# Substitutions in a minibinder against a DUF234 domain-containing protein from Halobacteria

Target sequence: RYGLNEPLFRFWFRYVYGQENKLAQLGDDAFEELIAPSFSDYMGQMFEIVCQNALPSLIPKTYHGIGYWWYKHHELDVVGLASDGTLVAGECKYTTRKMNEGDLADLERSAAQVDWTPPEGGKPTYHYCCFARSGFSDGLQAVAEERSDVSLFTPNDIVKE

Starting binder sequence: DISLDFFFIDSIDEDGNVLAPPDGDNMALLLKFNGKAYLFVYDPDTDEVTKFVYDLSDPEDRKKERKLKRDLFLANQ

Modelled complex:
């Protein structure tokens, strides 16, 4: 439920709020002048939201909640709290860089910091997702082939089906 | 009203035609705001944004925008 209007809300507060007079003065050029310089950061954040929204299709489960999580210096771009006791944790990278084993290790460390007790009690089972525009290192691909608790996705996987 | 739609595409040519090969990995944003539609296409390889603008008060631009939205939607099916 959270974030249904989040992209519009984020766009508004990033680019419009507090700049209404300047936008009125510049007209159509306002979007190029004010938006374009920081658009890459905005689109990176939108990639995270797209991945969160795709999660139920990519990792089919009944989720109590899906979203972004942070605590102190730890962040999860995607977290899904599943009714079966699985914590699905994801990292999103919308750059030219391939994700690698180190990124997975960081994801695992951050996921372990989430203070969540599954509905049946005890500790969560973990599933890790890597979402990368530019793919994955050979090492990370090998890890995902051997481990059933690691999934790798590209934009093509997100839009396919 | 305001709306935002996101798409993955390969590219858009100079005439605004969507090129959507199997591996469309550039993210595009279609924003409708203040009587206009803006298409922003971000290419991380070049760190560049390409902009297309349609005036929705103009019947010809409205027709072009409707075709664009259809093409974007089909590219992501």

All structures and changes in binding described here were predicted computationally, and none was confirmed by measurement.

## Binder strands 4 and 5 and their surroundings

The first step substituted M to V at position 27 and Y to F at position 42. Binder M27 had rested against target M43, M46, F47 and Y94, with a backbone hydrogen bond to Y94, while binder Y42 contacted target S40, M43 and Y94. Relative to the starting sequence, the pair weakened the predicted association. No reliable complex emerged, although short, branched valine may have lacked methionine's reach.

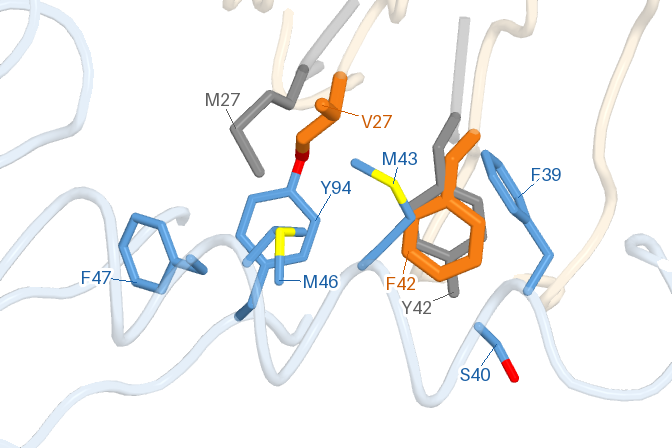
M to V at position 27 and Y to F at position 42, with old side chains in gray, new ones in orange and target residues, including M43, F47 and Y94, in blue. In every panel, a dashed line is a polar contact in that particular model; some don't hold up in repeat predictions, and the text doesn't count them.

The next step combined D to T at position 25, Y to Q at position 42 and K to M at position 51. Binder D25 had bonded through its backbone to target Y94 and R133, and D25 and K51 formed salt bridges with target R133 and E32, respectively. Were the binder to take on these substitutions, little change in binding would be expected. T25 only grazed the target, but Q42 hydrogen-bonded to target S40 and M51 lay against target E32, perhaps offsetting the lost salt bridges. The parent sequence was kept.

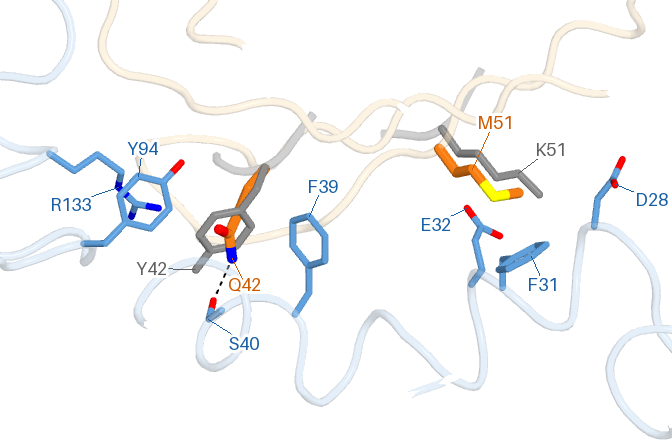
Y to Q at position 42 and K to M at position 51, near target E32, F39 and S40.

I to Y at position 2, F to L at position 6 and M to Q at position 27 followed. Binder I2 had touched target L8 and W12, and F6 touched target P7 and shared target M43 and M46 with M27. Following these substitutions, the binder was predicted to bind more weakly. Its placement was uncertain, but polar glutamine plausibly suited that hydrophobic patch poorly.

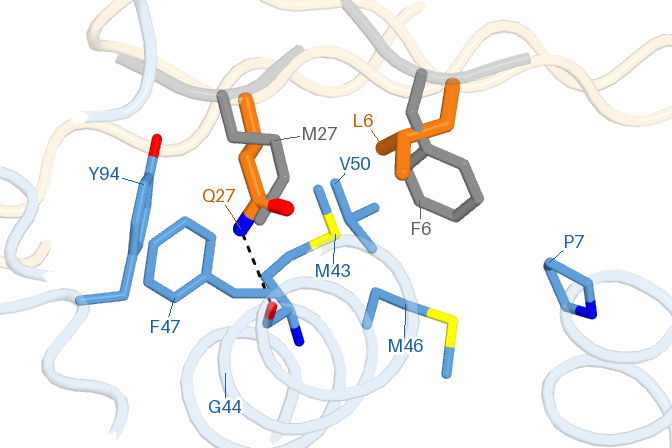
M to Q at position 27 and F to L at position 6, near target P7, M43 and M46.

D to T at position 25 was then paired with M to Y at position 27, altering two binder residues that contacted target Y94. Relative to the parent sequence, this weakened the modelled association and left no dependable structure. Because T25 had been tolerated in other company, the rigid tyrosine was the likelier cause.

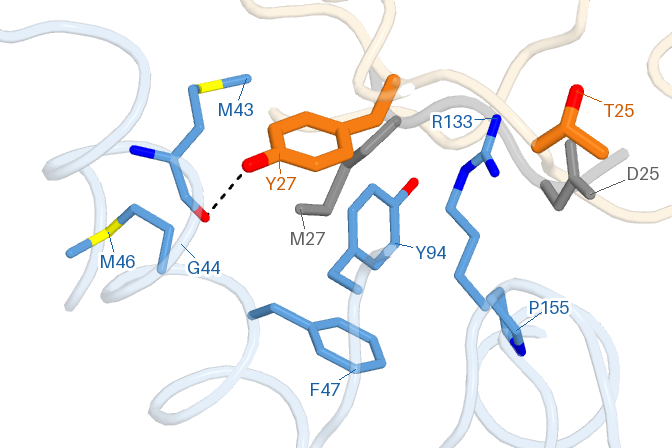
M to Y at position 27 and D to T at position 25, near target F47, Y94 and R133.

Another step introduced M to W at position 27 and P to Y at position 44, where the binder's loop proline had leaned on target Y94 and R133. The predicted result was a loss of binding. The binder could not be positioned with confidence, and either large ring might have crowded target Y94.

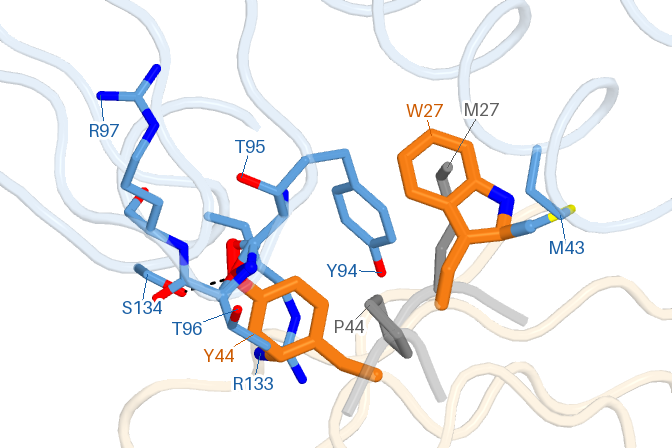
M to W at position 27 and P to Y at position 44, near target M43, Y94 and R133.

F to M at position 33 accompanied Y to F at position 38. Binder F33 had no persistent target contact, whereas Y38 hydrogen-bonded to target D28. Afterwards the binder was predicted to bind about as strongly as before. The modelled arrangement was unreliable, however, so this was weak evidence that the hydroxyl was dispensable. The starting sequence remained the parent.

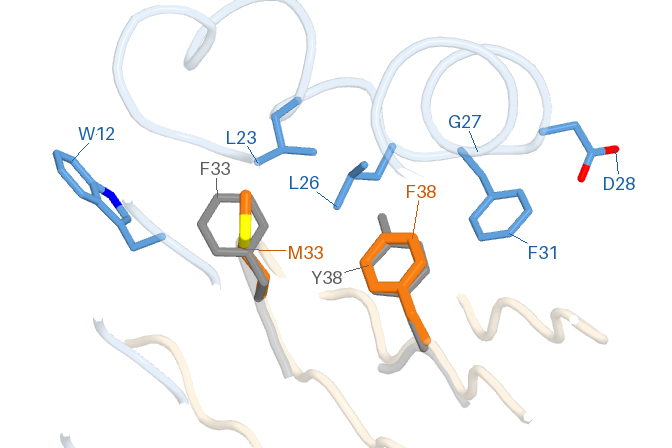
F to M at position 33 and Y to F at position 38, near target D28 and F31.

## Binder loops and the hydrophobic face

The following step made P to G at position 22 and G to A at position 24, in the loop before strand 4. Binder P22 and G24 had only brushed target N156 and P155, respectively. Relative to the parent sequence, the pair greatly strengthened the predicted association and was carried forward.

G22 made no lasting contact, but A24 packed against target P155 and formed a backbone hydrogen bond to target N156. Binder N26 gained a backbone bond to target Y94, while D25 lost its salt bridge with target R133. Moving the flexible glycine may have let the loop settle closer, although neither substitution was tested alone.

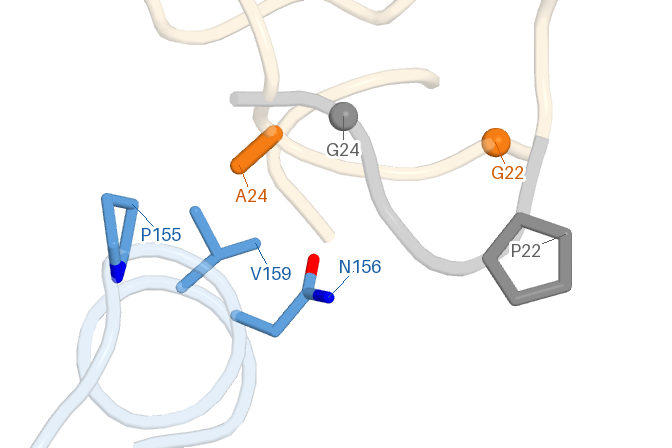
G to A at position 24 and P to G at position 22, near target P155, N156 and V159.

Next came I to M at position 2, F to L at position 40 and V to M at position 49. Binder I2 had contacted target L8, and both F40 and V49 contacted target F31 and F39. The expected result was an improvement in binding, and this variant became the parent sequence.

M2 reached target L8, F11 and W12, L40 met target F11 and F39, and M49 spread across target E32, I35, A36 and F39. Together, these flexible aliphatic side chains probably fitted the largely nonpolar helical surface more closely.

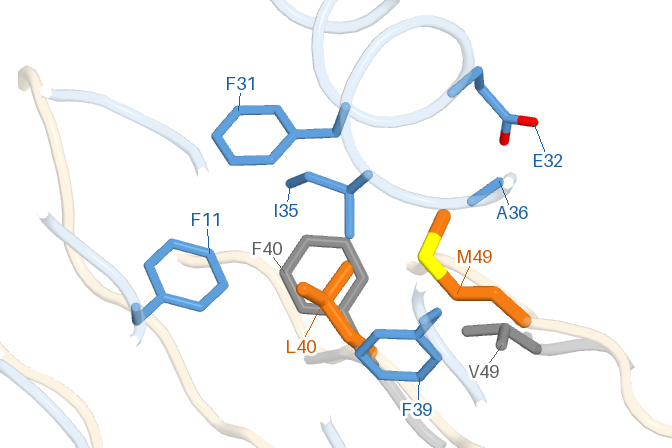
V to M at position 49 and F to L at position 40, near target F11, I35 and F39.

## Binder positions facing target F39, Y94 and R133

One step combined D to S at position 25, P to V at position 44 and E to K at position 48. Binder D25 had made backbone bonds to target Y94 and R133, P44 contacted target Y94, T95 and R133, and E48 had no regular partner. Following these substitutions, predicted binding was much weaker. S25 kept those bonds, V44 added target T96 and K48 remained unengaged. Binder F8, however, lost target Y94 and I158, suggesting a shift in the binder's seating.

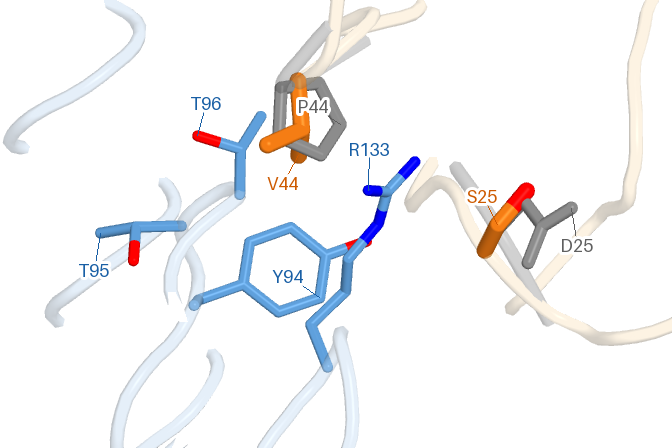
P to V at position 44 and D to S at position 25, near target Y94, T96 and R133.

Y to S at position 42 was tested with K to R at position 51. Binder Y42 had covered target F39, S40, M43 and Y94, and K51 formed a salt bridge with target E32. Relative to the parent sequence, the pair greatly weakened the computed association. S42 gained a backbone bond to target Y94 but no longer packed against it or S40, and R51 moved from target E32 to F31. As glutamine and methionine had been tolerated here earlier, serine's shortness or arginine's bulk may have mattered.

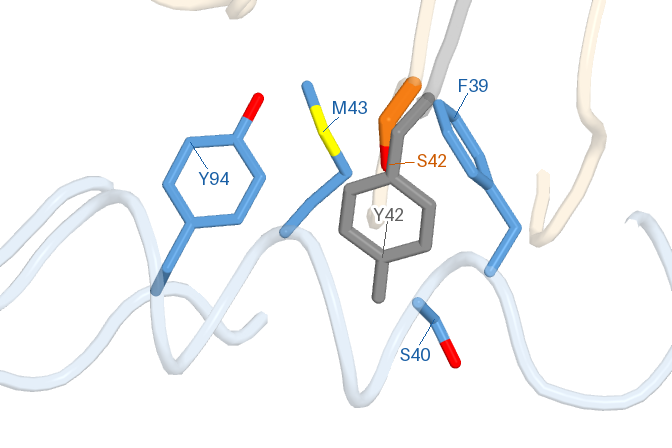
Y to S at position 42, near target F39, S40, M43 and Y94.

The next pair was D to E at position 25 and L to F at position 29. Alongside the backbone bonds of D25, binder L29 had nestled against target F39, Y42 and M43. Were the binder to adopt both, a large loss of binding would be expected. E25 lost the bond to target R133. F29 added target M46, but binder F6 lost target M43 and F8 lost target Y94 and I158, so the larger ring may have displaced strand 1.

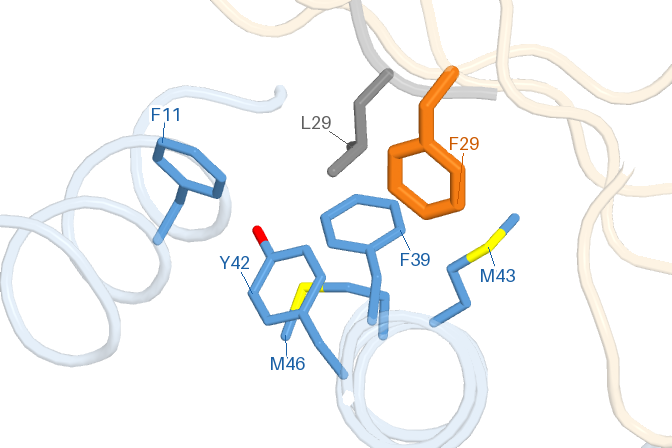
L to F at position 29, near target F39, Y42, M43 and M46.

D to S at position 25 and P to V at position 44, both beside target Y94 and R133, were then tried with E48 intact. The binder was again predicted to bind much more weakly, so K48 was not needed for such a loss. S25 bonded only to target R133, V44 reached target T96, and binder A24 and F8 lost their hold on target Y94. Replacing proline may have loosened the loop.

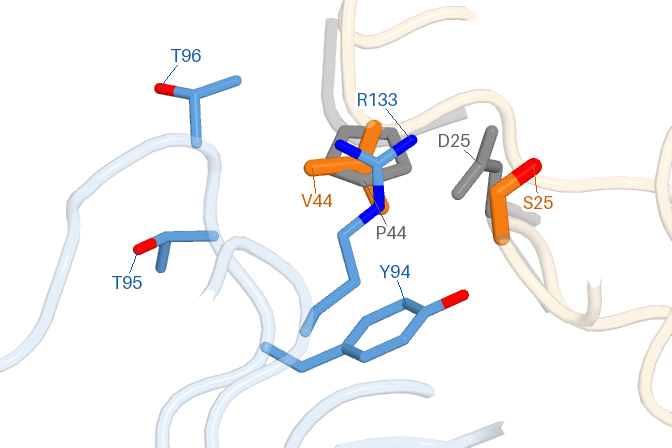
P to V at position 44 and D to S at position 25, beside target Y94, T95 and R133.

D to S at position 25 was next joined by Y to S at position 42, again changing two neighbors of target Y94. Relative to the parent sequence, this weakened the predicted association. S42 bonded to Y94 through its backbone, but S25 no longer did, and binder F8 also lost it. The small side chains probably supported this region less well.

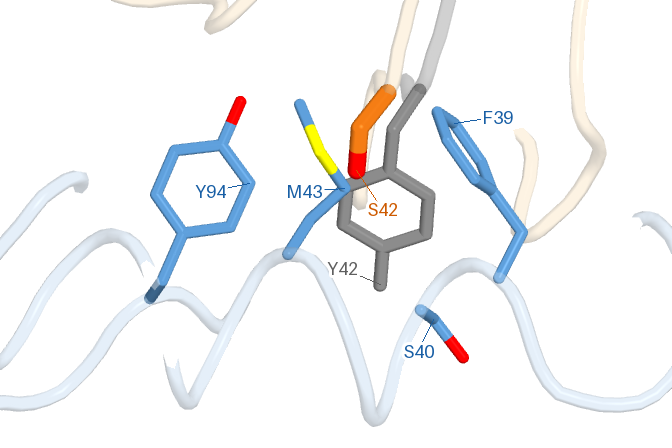
Y to S at position 42, beside target F39, M43 and Y94.

A further step paired P to V at position 44 with K to R at position 51, replacing the proline against target Y94 and the lysine bridging to target E32. A loss of binding was the expected result. V44 added target T96, while R51 lay against target D28 and F31 without the salt bridge. Binder F8 lost target I158, again suggesting altered seating.

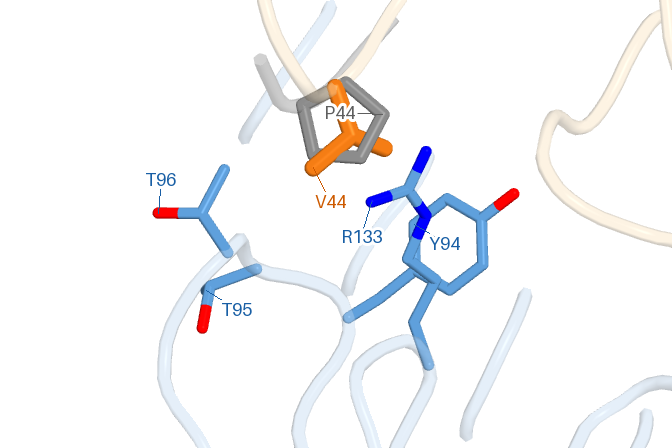
P to V at position 44, near target Y94, T95, T96 and R133.

D to S at position 25 was also combined with L to V at position 29, where the parent residues had bonded to target Y94 and R133 and packed against target F39, Y42 and M43, respectively. Following this step, modelled binding was much weaker. S25 retained only R133 and V29 only M43, suggesting that valine underfilled the site.

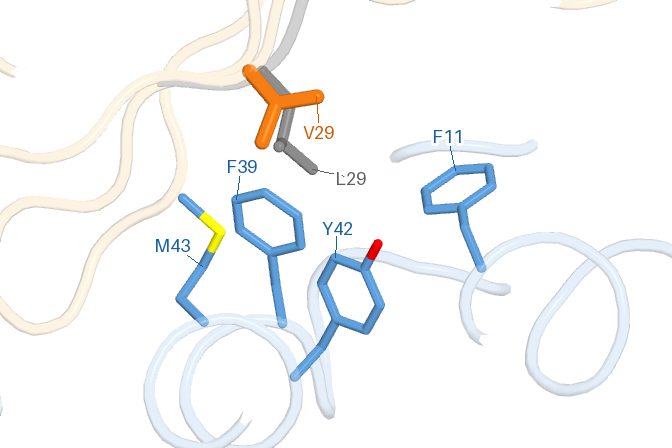
L to V at position 29, near target F39, Y42 and M43.

L to V at position 29 then accompanied P to V at position 44, affecting residues against target F39, Y42 and M43 and against target Y94, T95 and R133. Relative to the parent sequence, the predicted association weakened. V44 kept proline's partners, but V29 lost target Y42 and binder Y42 lost target Y94, consistent with looser packing. The parent sequence was retained.

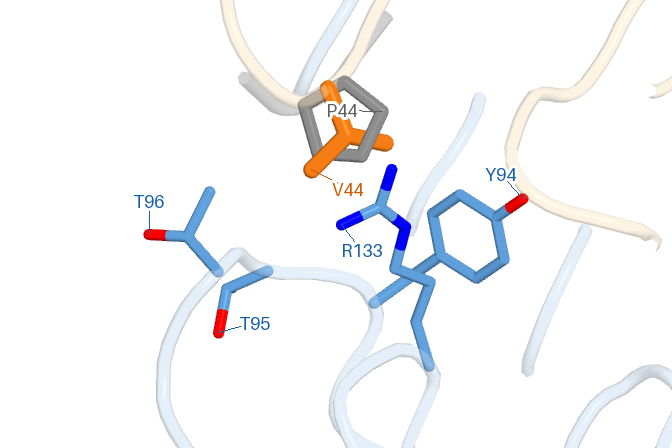
P to V at position 44, beside target Y94, T95 and R133.

N to S at position 26 and D to E at position 45 came next. Binder N26 had made a backbone bond to target Y94, and D45 a salt bridge with target R133. An improvement in binding was predicted, and the pair entered the parent sequence. Both interactions persisted, E45 also contacted target T96, and binder D25 packed against R133, although the loop's bonds to target N156 disappeared. Glutamate's reach and serine's compactness may have helped, but their effects were not separated.

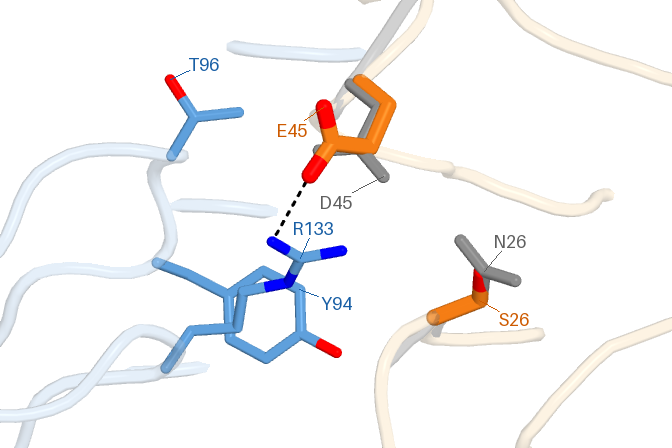
D to E at position 45 and N to S at position 26, near target Y94, T96 and R133.

M to L at position 2, S to V at position 26 and M to N at position 27 were introduced together. Binder M2 had touched target L8 and W12, S26 bonded to target Y94, and M27 contacted target M43, F47 and Y94. Afterwards the binder was predicted to bind much more weakly. No trustworthy structure resulted, but the loss resembled those accompanying every other replacement of M27.

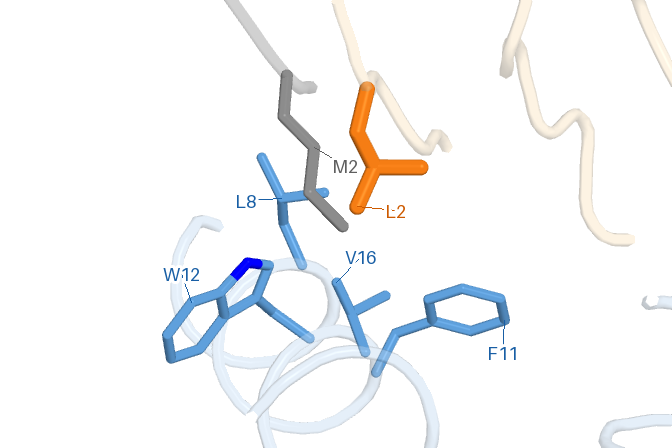
M to L at position 2, near target L8, F11 and W12.

S to N at position 26, Y to S at position 42 and P to V at position 44 changed three binder residues that all contacted target Y94. Relative to the parent sequence, they greatly weakened the computed association and were discarded. N26 bonded to target R133 instead, S42 kept only target F39 and M43, and V44 added target T96. Binder D43 lost its salt bridge with R133 and F8 lost target I158, suggesting disruption beyond the substituted sites.

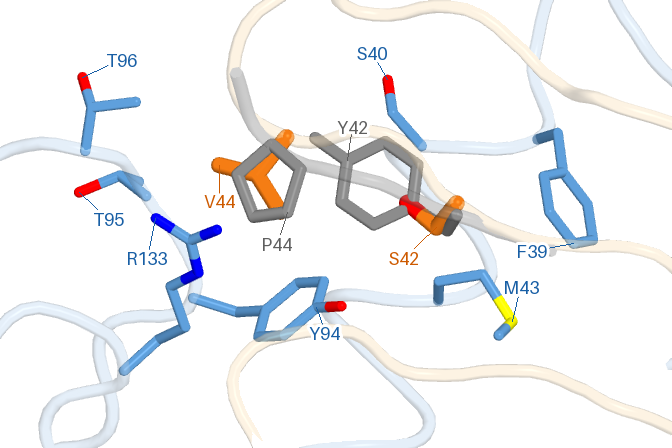
P to V at position 44 and Y to S at position 42, near target F39, Y94 and R133.

## The complete interface

The best design was the one that followed N to S at position 26 and D to E at position 45. It also carried M2, G22, A24, L40 and M49, and was predicted to bind far more strongly than the starting sequence, through a confidently modelled interface.

Final binder sequence: DMSLDFFFIDSIDEDGNVLAPGDADSMALLLKFNGKAYLLVYDPETDEMTKFVYDLSDPEDRKKERKLKRDLFLANQ

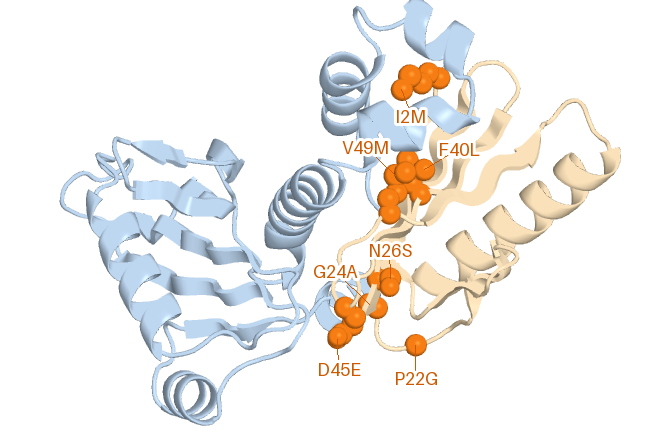
The whole final complex, with the target in pale blue, the binder in pale orange and side chains differing from the start as orange spheres.

The predictions favored a well-fitted hydrophobic core: binder M27 against target M43, F47 and Y94, L29 against target F39, Y42 and M43, and aromatic F6 and F8 spanning target M43 to V50, with F8 also reaching P155, I158 and V159. Flexible nonpolar residues at binder positions 2, 40 and 49 suited the surface from target L8 to F39.

Around target Y94 and R133, they favored glycine at binder position 22, alanine at 24, backbone hydrogen bonds from positions 24 to 26, tyrosine at 42, proline at 44 and acidic residues at 43 and 45. Binder K36 and K51 complemented target D28 and E32.

They disfavored replacing M27 or P44, resizing L29, and placing serine or glutamate at position 25, serine at 42 or arginine at 51. Because substitutions were always made in combination, these preferences remain inferences about the individual positions.